Student: The target is a TonB C-terminal domain-containing protein from Alcaligenaceae: MIKTIATTTLLVAFLGINVAHADTDKNHEQLNQTILECAHAKLHFAYRQDNLKAHYEVLVDDKLQASDAQITHPSGEKAFDQAVIKALKDCPKYPEALRNSRFNGVFKYTR

The starting nanobody is: DVQLQASGGGSVQAGGSLRLSCVASQNIVSRARLGWYRQVPGSQRERVALIHDRFESYAGSVEGRFTISRDNAKNSIYLQMNNLKPEDSAVYYCRASYRGSYWGQGTQVTVSS

Tutor: All structures and binding outcomes here are computational estimates, and none has been measured.

Student: Numbering each chain sequentially, what would you expect from the binder mutations F55Y, S97R and S101Y together?

Tutor: Probably weaker binding, so they are dropped. In CDR2, Y55 keeps the phenylalanine's contacts with target L43, Y47, F80 and Y109. In CDR3, R97 still only grazes target E37, while Y101 settles against target Q30. Binder Y37 loses its hydrogen bond to E37, and binder R95 its packing there, which may explain the decline, though no single mutation can be blamed.

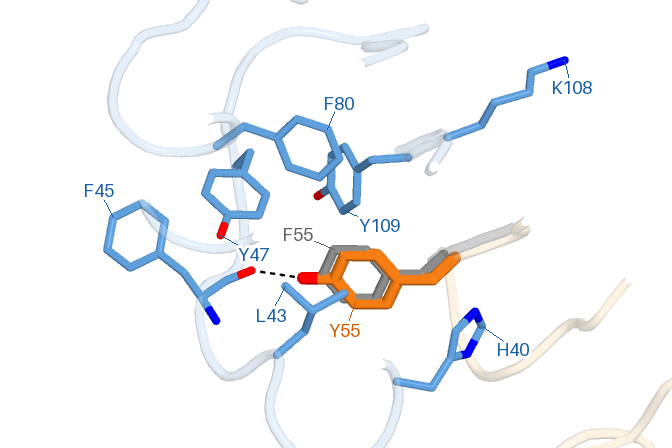
F55Y near target L43, Y47, F80 and Y109, with the old side chain gray, the new one orange and target residues blue. Each close-up shows one of several predicted models, with close polar atoms joined by dashes; a bond that most other predictions lack is treated as absent in the text.

Student: Is Y58W, in CDR2, favourable or unfavourable?

Tutor: Favourable, by prediction, and this candidate becomes the best design so far. Tryptophan keeps the tyrosine's backbone hydrogen bond to target V106 and its packing on K108, and adds packing against K53 and V106. The larger ring probably covers more of these strand side chains.

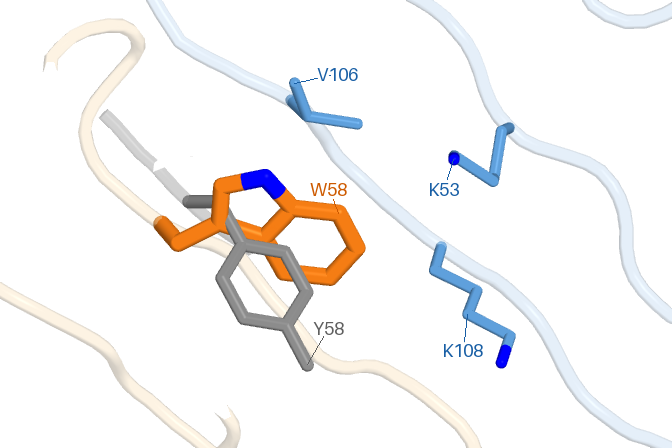
Y58W beside target K53, V106 and K108.

Student: If we add R33K, L50A and R54E, do we lose affinity?

Tutor: Yes, predicted affinity falls sharply, and no reliable complex emerges. Beforehand, binder R33 touches target A41, L50 rests on helix residues L36, E37 and H40, and R54 lies along Y109 to R111. Alanine would shorten a hydrophobic contact and glutamate reverses a charge, but their effects cannot be separated here.

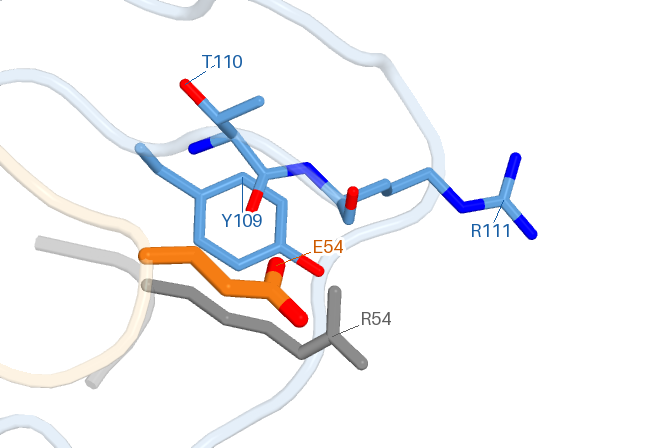
R54E overlaid on the earlier pose, near target Y109, T110 and R111.

Student: Would I51L, F55L and S57R be worth keeping?

Tutor: No, predicted binding declines steeply, with no dependable pose. Binder I51 hardly reaches the target, but F55 fills a largely hydrophobic pocket, and S57 hydrogen-bonds to target H40 and packs against F107. Leucine may underfill the pocket, or arginine may crowd the serine's space.

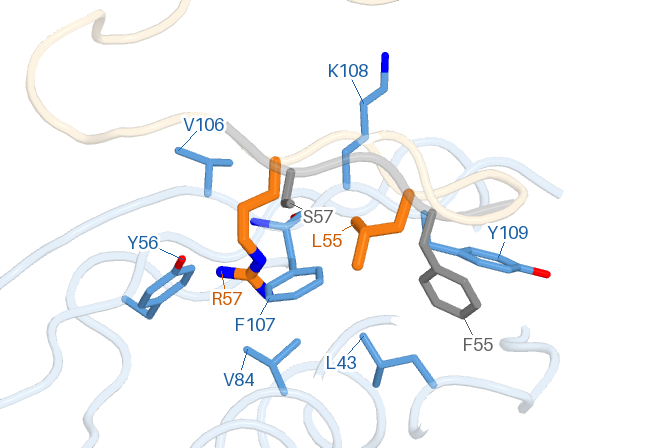
F55L and S57R overlaid on the earlier pose, near target L43, Y56, F107 and Y109.

Student: How does R54E alone alter the interaction?

Tutor: The modelled interaction is greatly diminished, so this mutation is enough to unsettle the complex. The arginine packs against target Y109 and R111 and hydrogen-bonds to the backbone at T110 and R111. Glutamate is shorter and negative, and its side chain cannot donate such bonds.

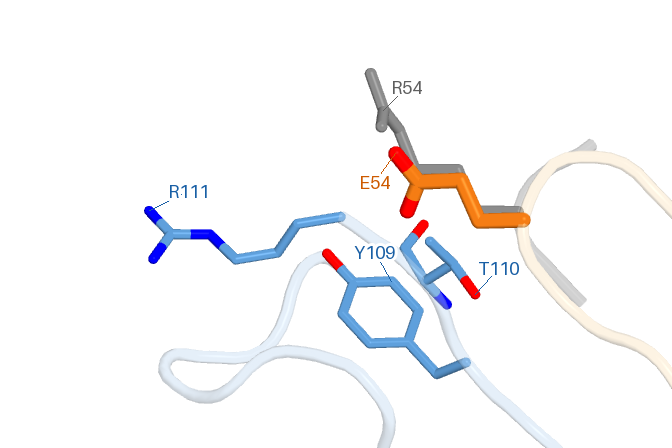
R54E overlaid on the earlier pose, beside target Y109, T110 and R111.

Student: Does R33H, in CDR1, reduce affinity?

Tutor: No, predicted affinity stays about the same. Histidine keeps the contact with target A41 and adds H40, to no evident benefit, so R33 stays.

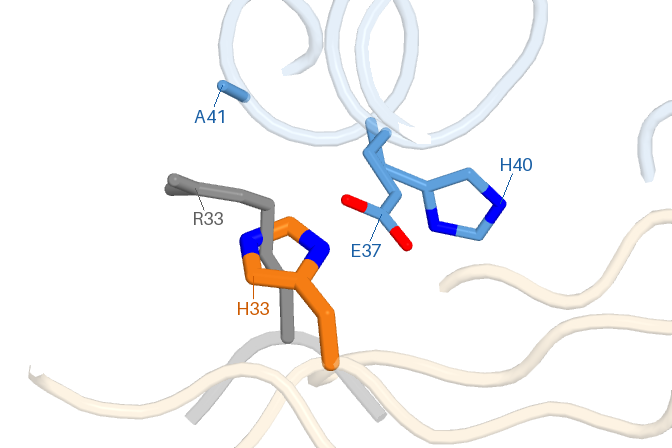
R33H near target E37, H40 and A41.

Student: What would you expect from S57D, S97N and Y98D?

Tutor: Probably stronger binding, and all three join Y58W in the best design so far. The pose shifts. Binder D57 trades the serine's hydrogen bond to target H40 for one to Y56, and still packs against F107. Binder N97 hydrogen-bonds to target E37, which serine only brushed. Position 98 has no stable contact before or after. The new polar bonds plausibly help, but the credit belongs to the set.

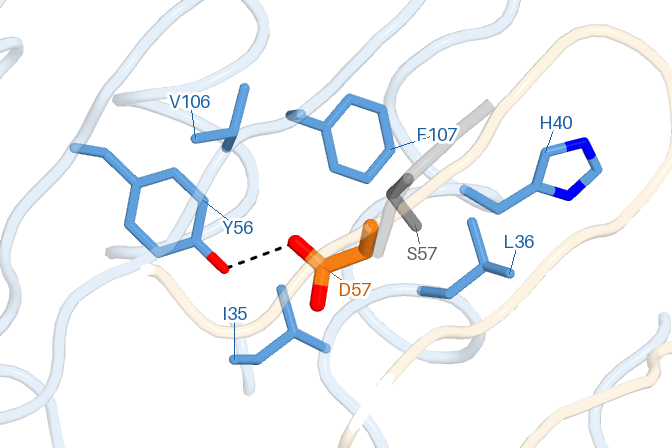
S57D among target L36, H40, Y56 and F107.

Student: Are I51D, F55M and N97E favourable together?

Tutor: They are predicted to be strongly unfavourable, leaving no convincing pose. Methionine replaces the ring that meets target H40, L43, Y47 and Y109. Glutamate puts a negative charge where asparagine bonds to target E37, and aspartate at 51, which scarcely touches the target, could disturb the nanobody's own packing. Any of these could contribute.

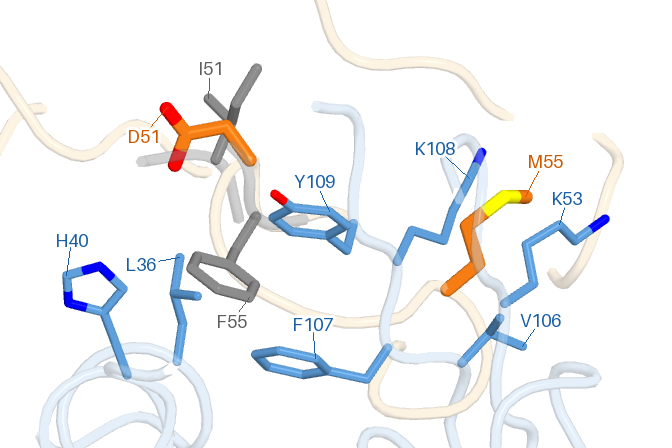
F55M and I51D overlaid on the earlier pose, near target L36, H40, F107 and Y109.

Student: If we make just F55G, do we lose affinity?

Tutor: Yes, predicted affinity collapses, and the binder finds no trustworthy placement. Glycine removes the whole side chain from that pocket and makes the loop more flexible. This suggests that F55 is an anchor.

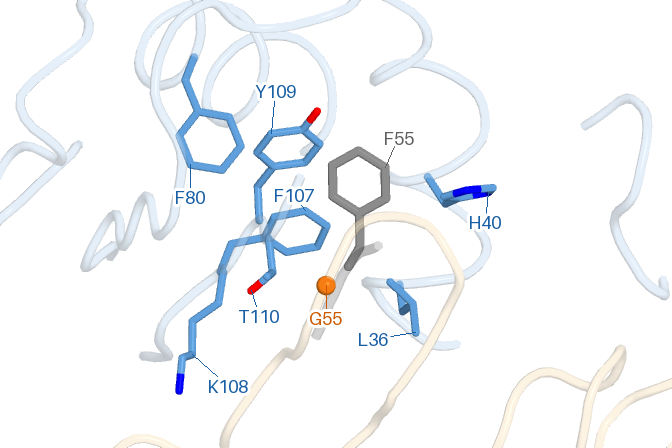
F55G overlaid on the earlier pose, near target H40, F80, F107 and Y109.

Student: Would W58D be worth keeping?

Tutor: No, predicted binding declines greatly. The pose moves, and aspartate only skims target G105 and V106, losing the backbone bond to V106 and the packing on K108. Binder G60 also loses its backbone bond to target N104, and binder E63 its salt bridge to K53. Despite the nearby lysines, an aromatic surface seems more useful here than a negative charge.

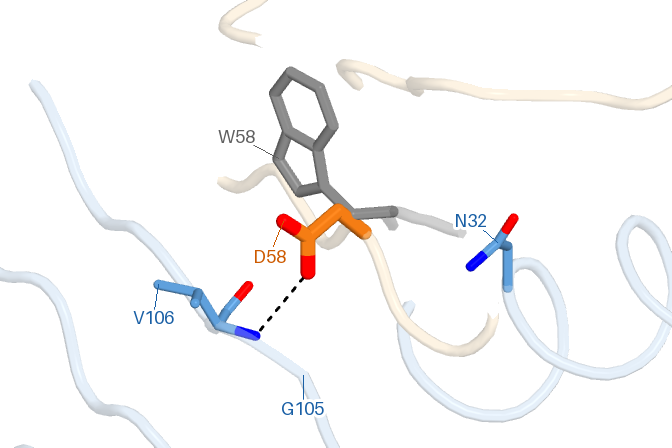
W58D near target N32, G105 and V106, with the old binder overlaid on the new pose.

Student: How does D57V alter the interaction?

Tutor: It is severely diminished in the prediction, with no credible pose. Valine cannot replace the aspartate's hydrogen bond to target Y56, and its branched shape may fit poorly against F107. Serine and aspartate both hydrogen-bond from here, which points to a need for a small polar residue.

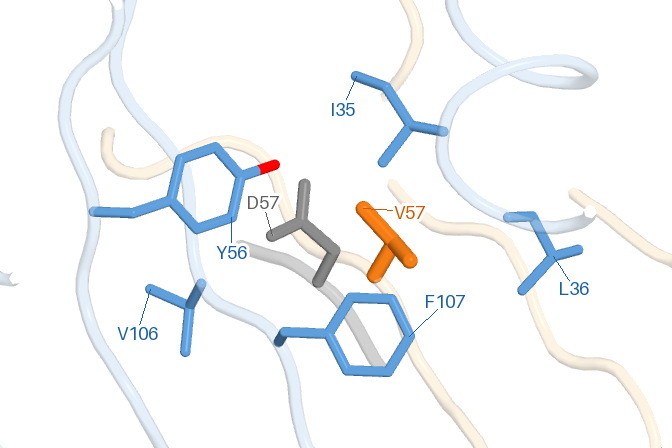
D57V among target I35, L36, Y56 and F107.

Student: Does S101W reduce affinity?

Tutor: No, it raises predicted affinity, and is carried into the best design so far. Serine makes no lasting contact, whereas tryptophan packs against target H28, N32 and E37 and hydrogen-bonds to N32. The pose adjusts, bringing binder R95 and W103 against target L31. The large ring appears to extend the interface along this helical region.

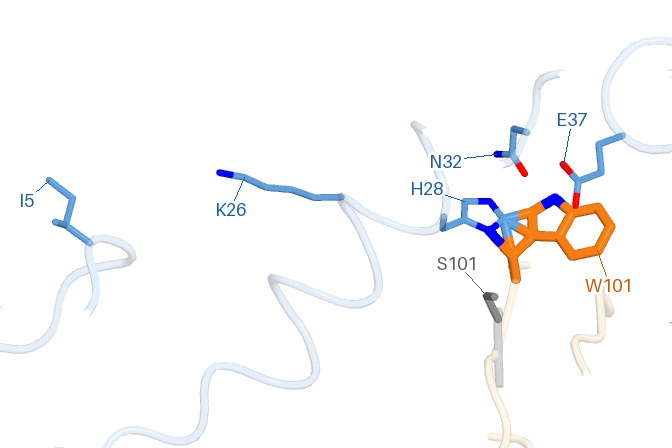
S101W near target H28, N32 and E37.

Student: What would you expect from R33Y?

Tutor: Roughly unchanged binding, so R33 stays. Tyrosine exchanges the arginine's contact with target H40 for L36 and E37. Binder Y37 gains a hydrogen bond to target N32, while binder R95 loses its packing on L31. The gains and losses may cancel.

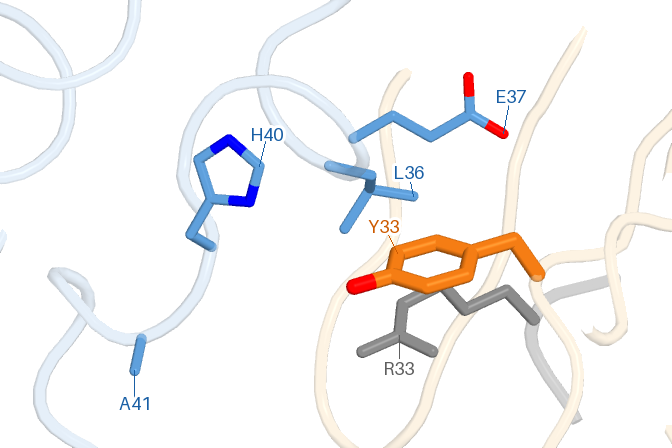
R33Y near target L36, E37, H40 and A41.

Student: Are I51T, R54S and G100F favourable or unfavourable?

Tutor: Very unfavourable in the prediction, which gives no reliable pose. Binder I51 and G100 only graze the target, though replacing them could alter the loops. Serine is probably too short to reproduce the arginine's packing along target Y109 to R111, but this candidate does not isolate it.

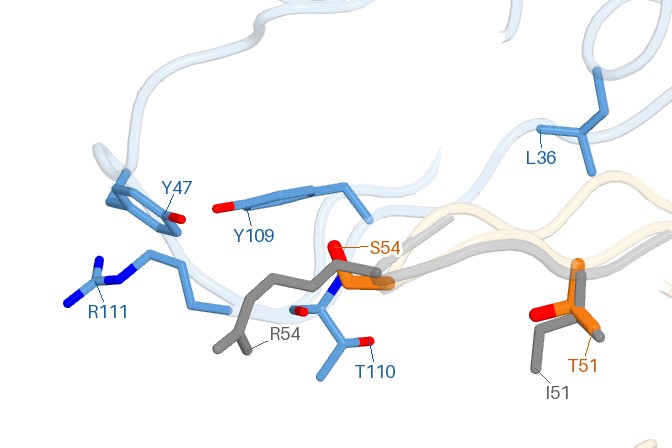
R54S and I51T overlaid on the earlier pose, near target L36, Y109, T110 and R111.

Student: If we make R54K, do we lose affinity?

Tutor: No, predicted affinity is kept, though with no clear gain R54 remains. Lysine preserves the packing on target Y109 and R111 and the backbone bond to T110, but loses the hydrogen bond to R111. That bond therefore looks dispensable, and a long, positive side chain seems to be what counts.

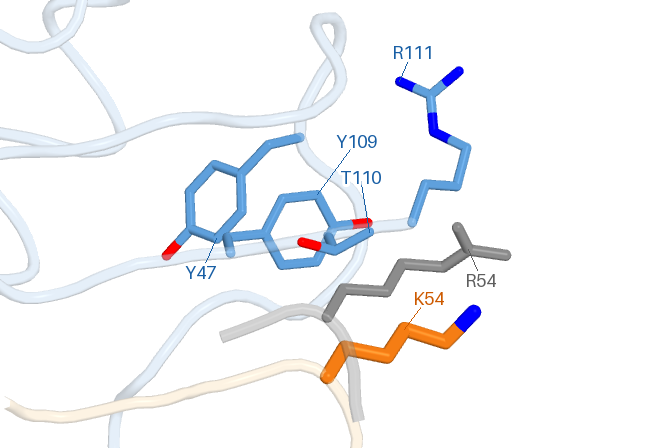
R54K near target Y47, Y109, T110 and R111.

Student: Would L50Y, E56D and R95S be worth keeping?

Tutor: No, predicted binding drops steeply and the pose shifts. Binder Y50 keeps target L36 but swaps T34 and E37 for H40, while D56 retains the backbone bond to K108. Serine at 95 forfeits the arginine's salt bridge to target E37, hydrogen bonds to H28 and N32, and packing on H28 and L31. That loss is a likely cause, though it is not tested alone.

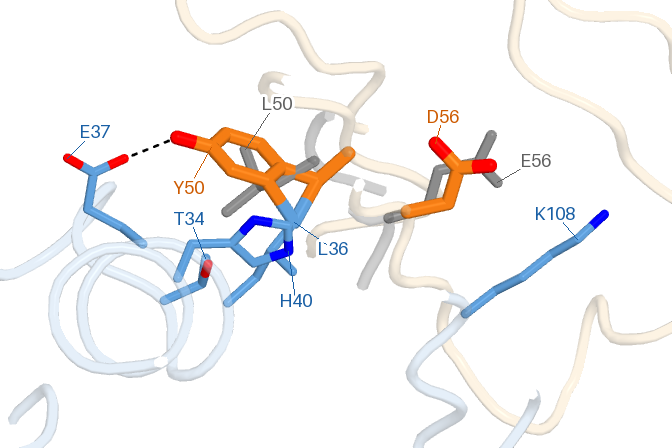
L50Y and E56D near target T34, L36, E37, H40 and K108.

Student: Which design is best overall?

Tutor: The one carrying S57D, Y58W, S97N, Y98D and S101W, which has a confidently modelled interface and is predicted to bind far better than the start: DVQLQASGGGSVQAGGSLRLSCVASQNIVSRARLGWYRQVPGSQRERVALIHDRFEDWAGSVEGRFTISRDNAKNSIYLQMNNLKPEDSAVYYCRANDRGWYWGQGTQVTVSS

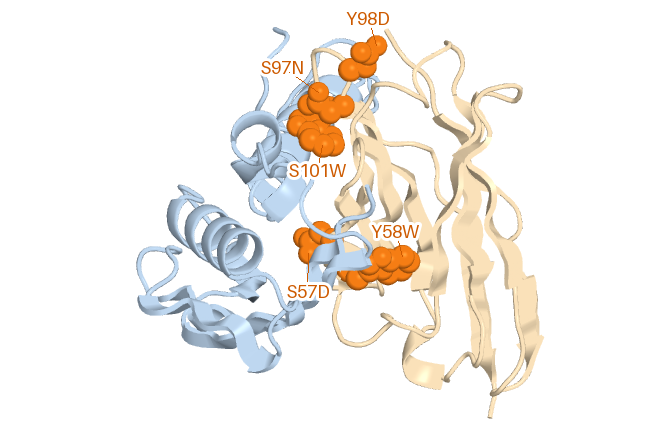
The final complex, with the target pale blue, the binder pale orange and side chains that differ from the start as orange spheres.

Student: So what does this target want from a binder?

Tutor: The predictions favour backbone pairing from binder positions 54, 56, 58 and 60 to target T110, K108, V106 and N104. Along that stretch they favour arginine or lysine at 54, phenylalanine at 55 against target L43, F80 and Y109, a small hydrogen-bonding residue at 57, and tryptophan at 58 over target K108, with binder E63 pairing with target K53.

On the helical side, they favour tryptophan at 101 against target H28 and N32. The best design also keeps binder L50 on target L36 and binder R95 paired with target E37, though neither is varied alone. Position 33 tolerates arginine, histidine or tyrosine. The changes to avoid are a negative charge at 54, removing the ring at 55 or 58, and a branched hydrophobic residue at 57.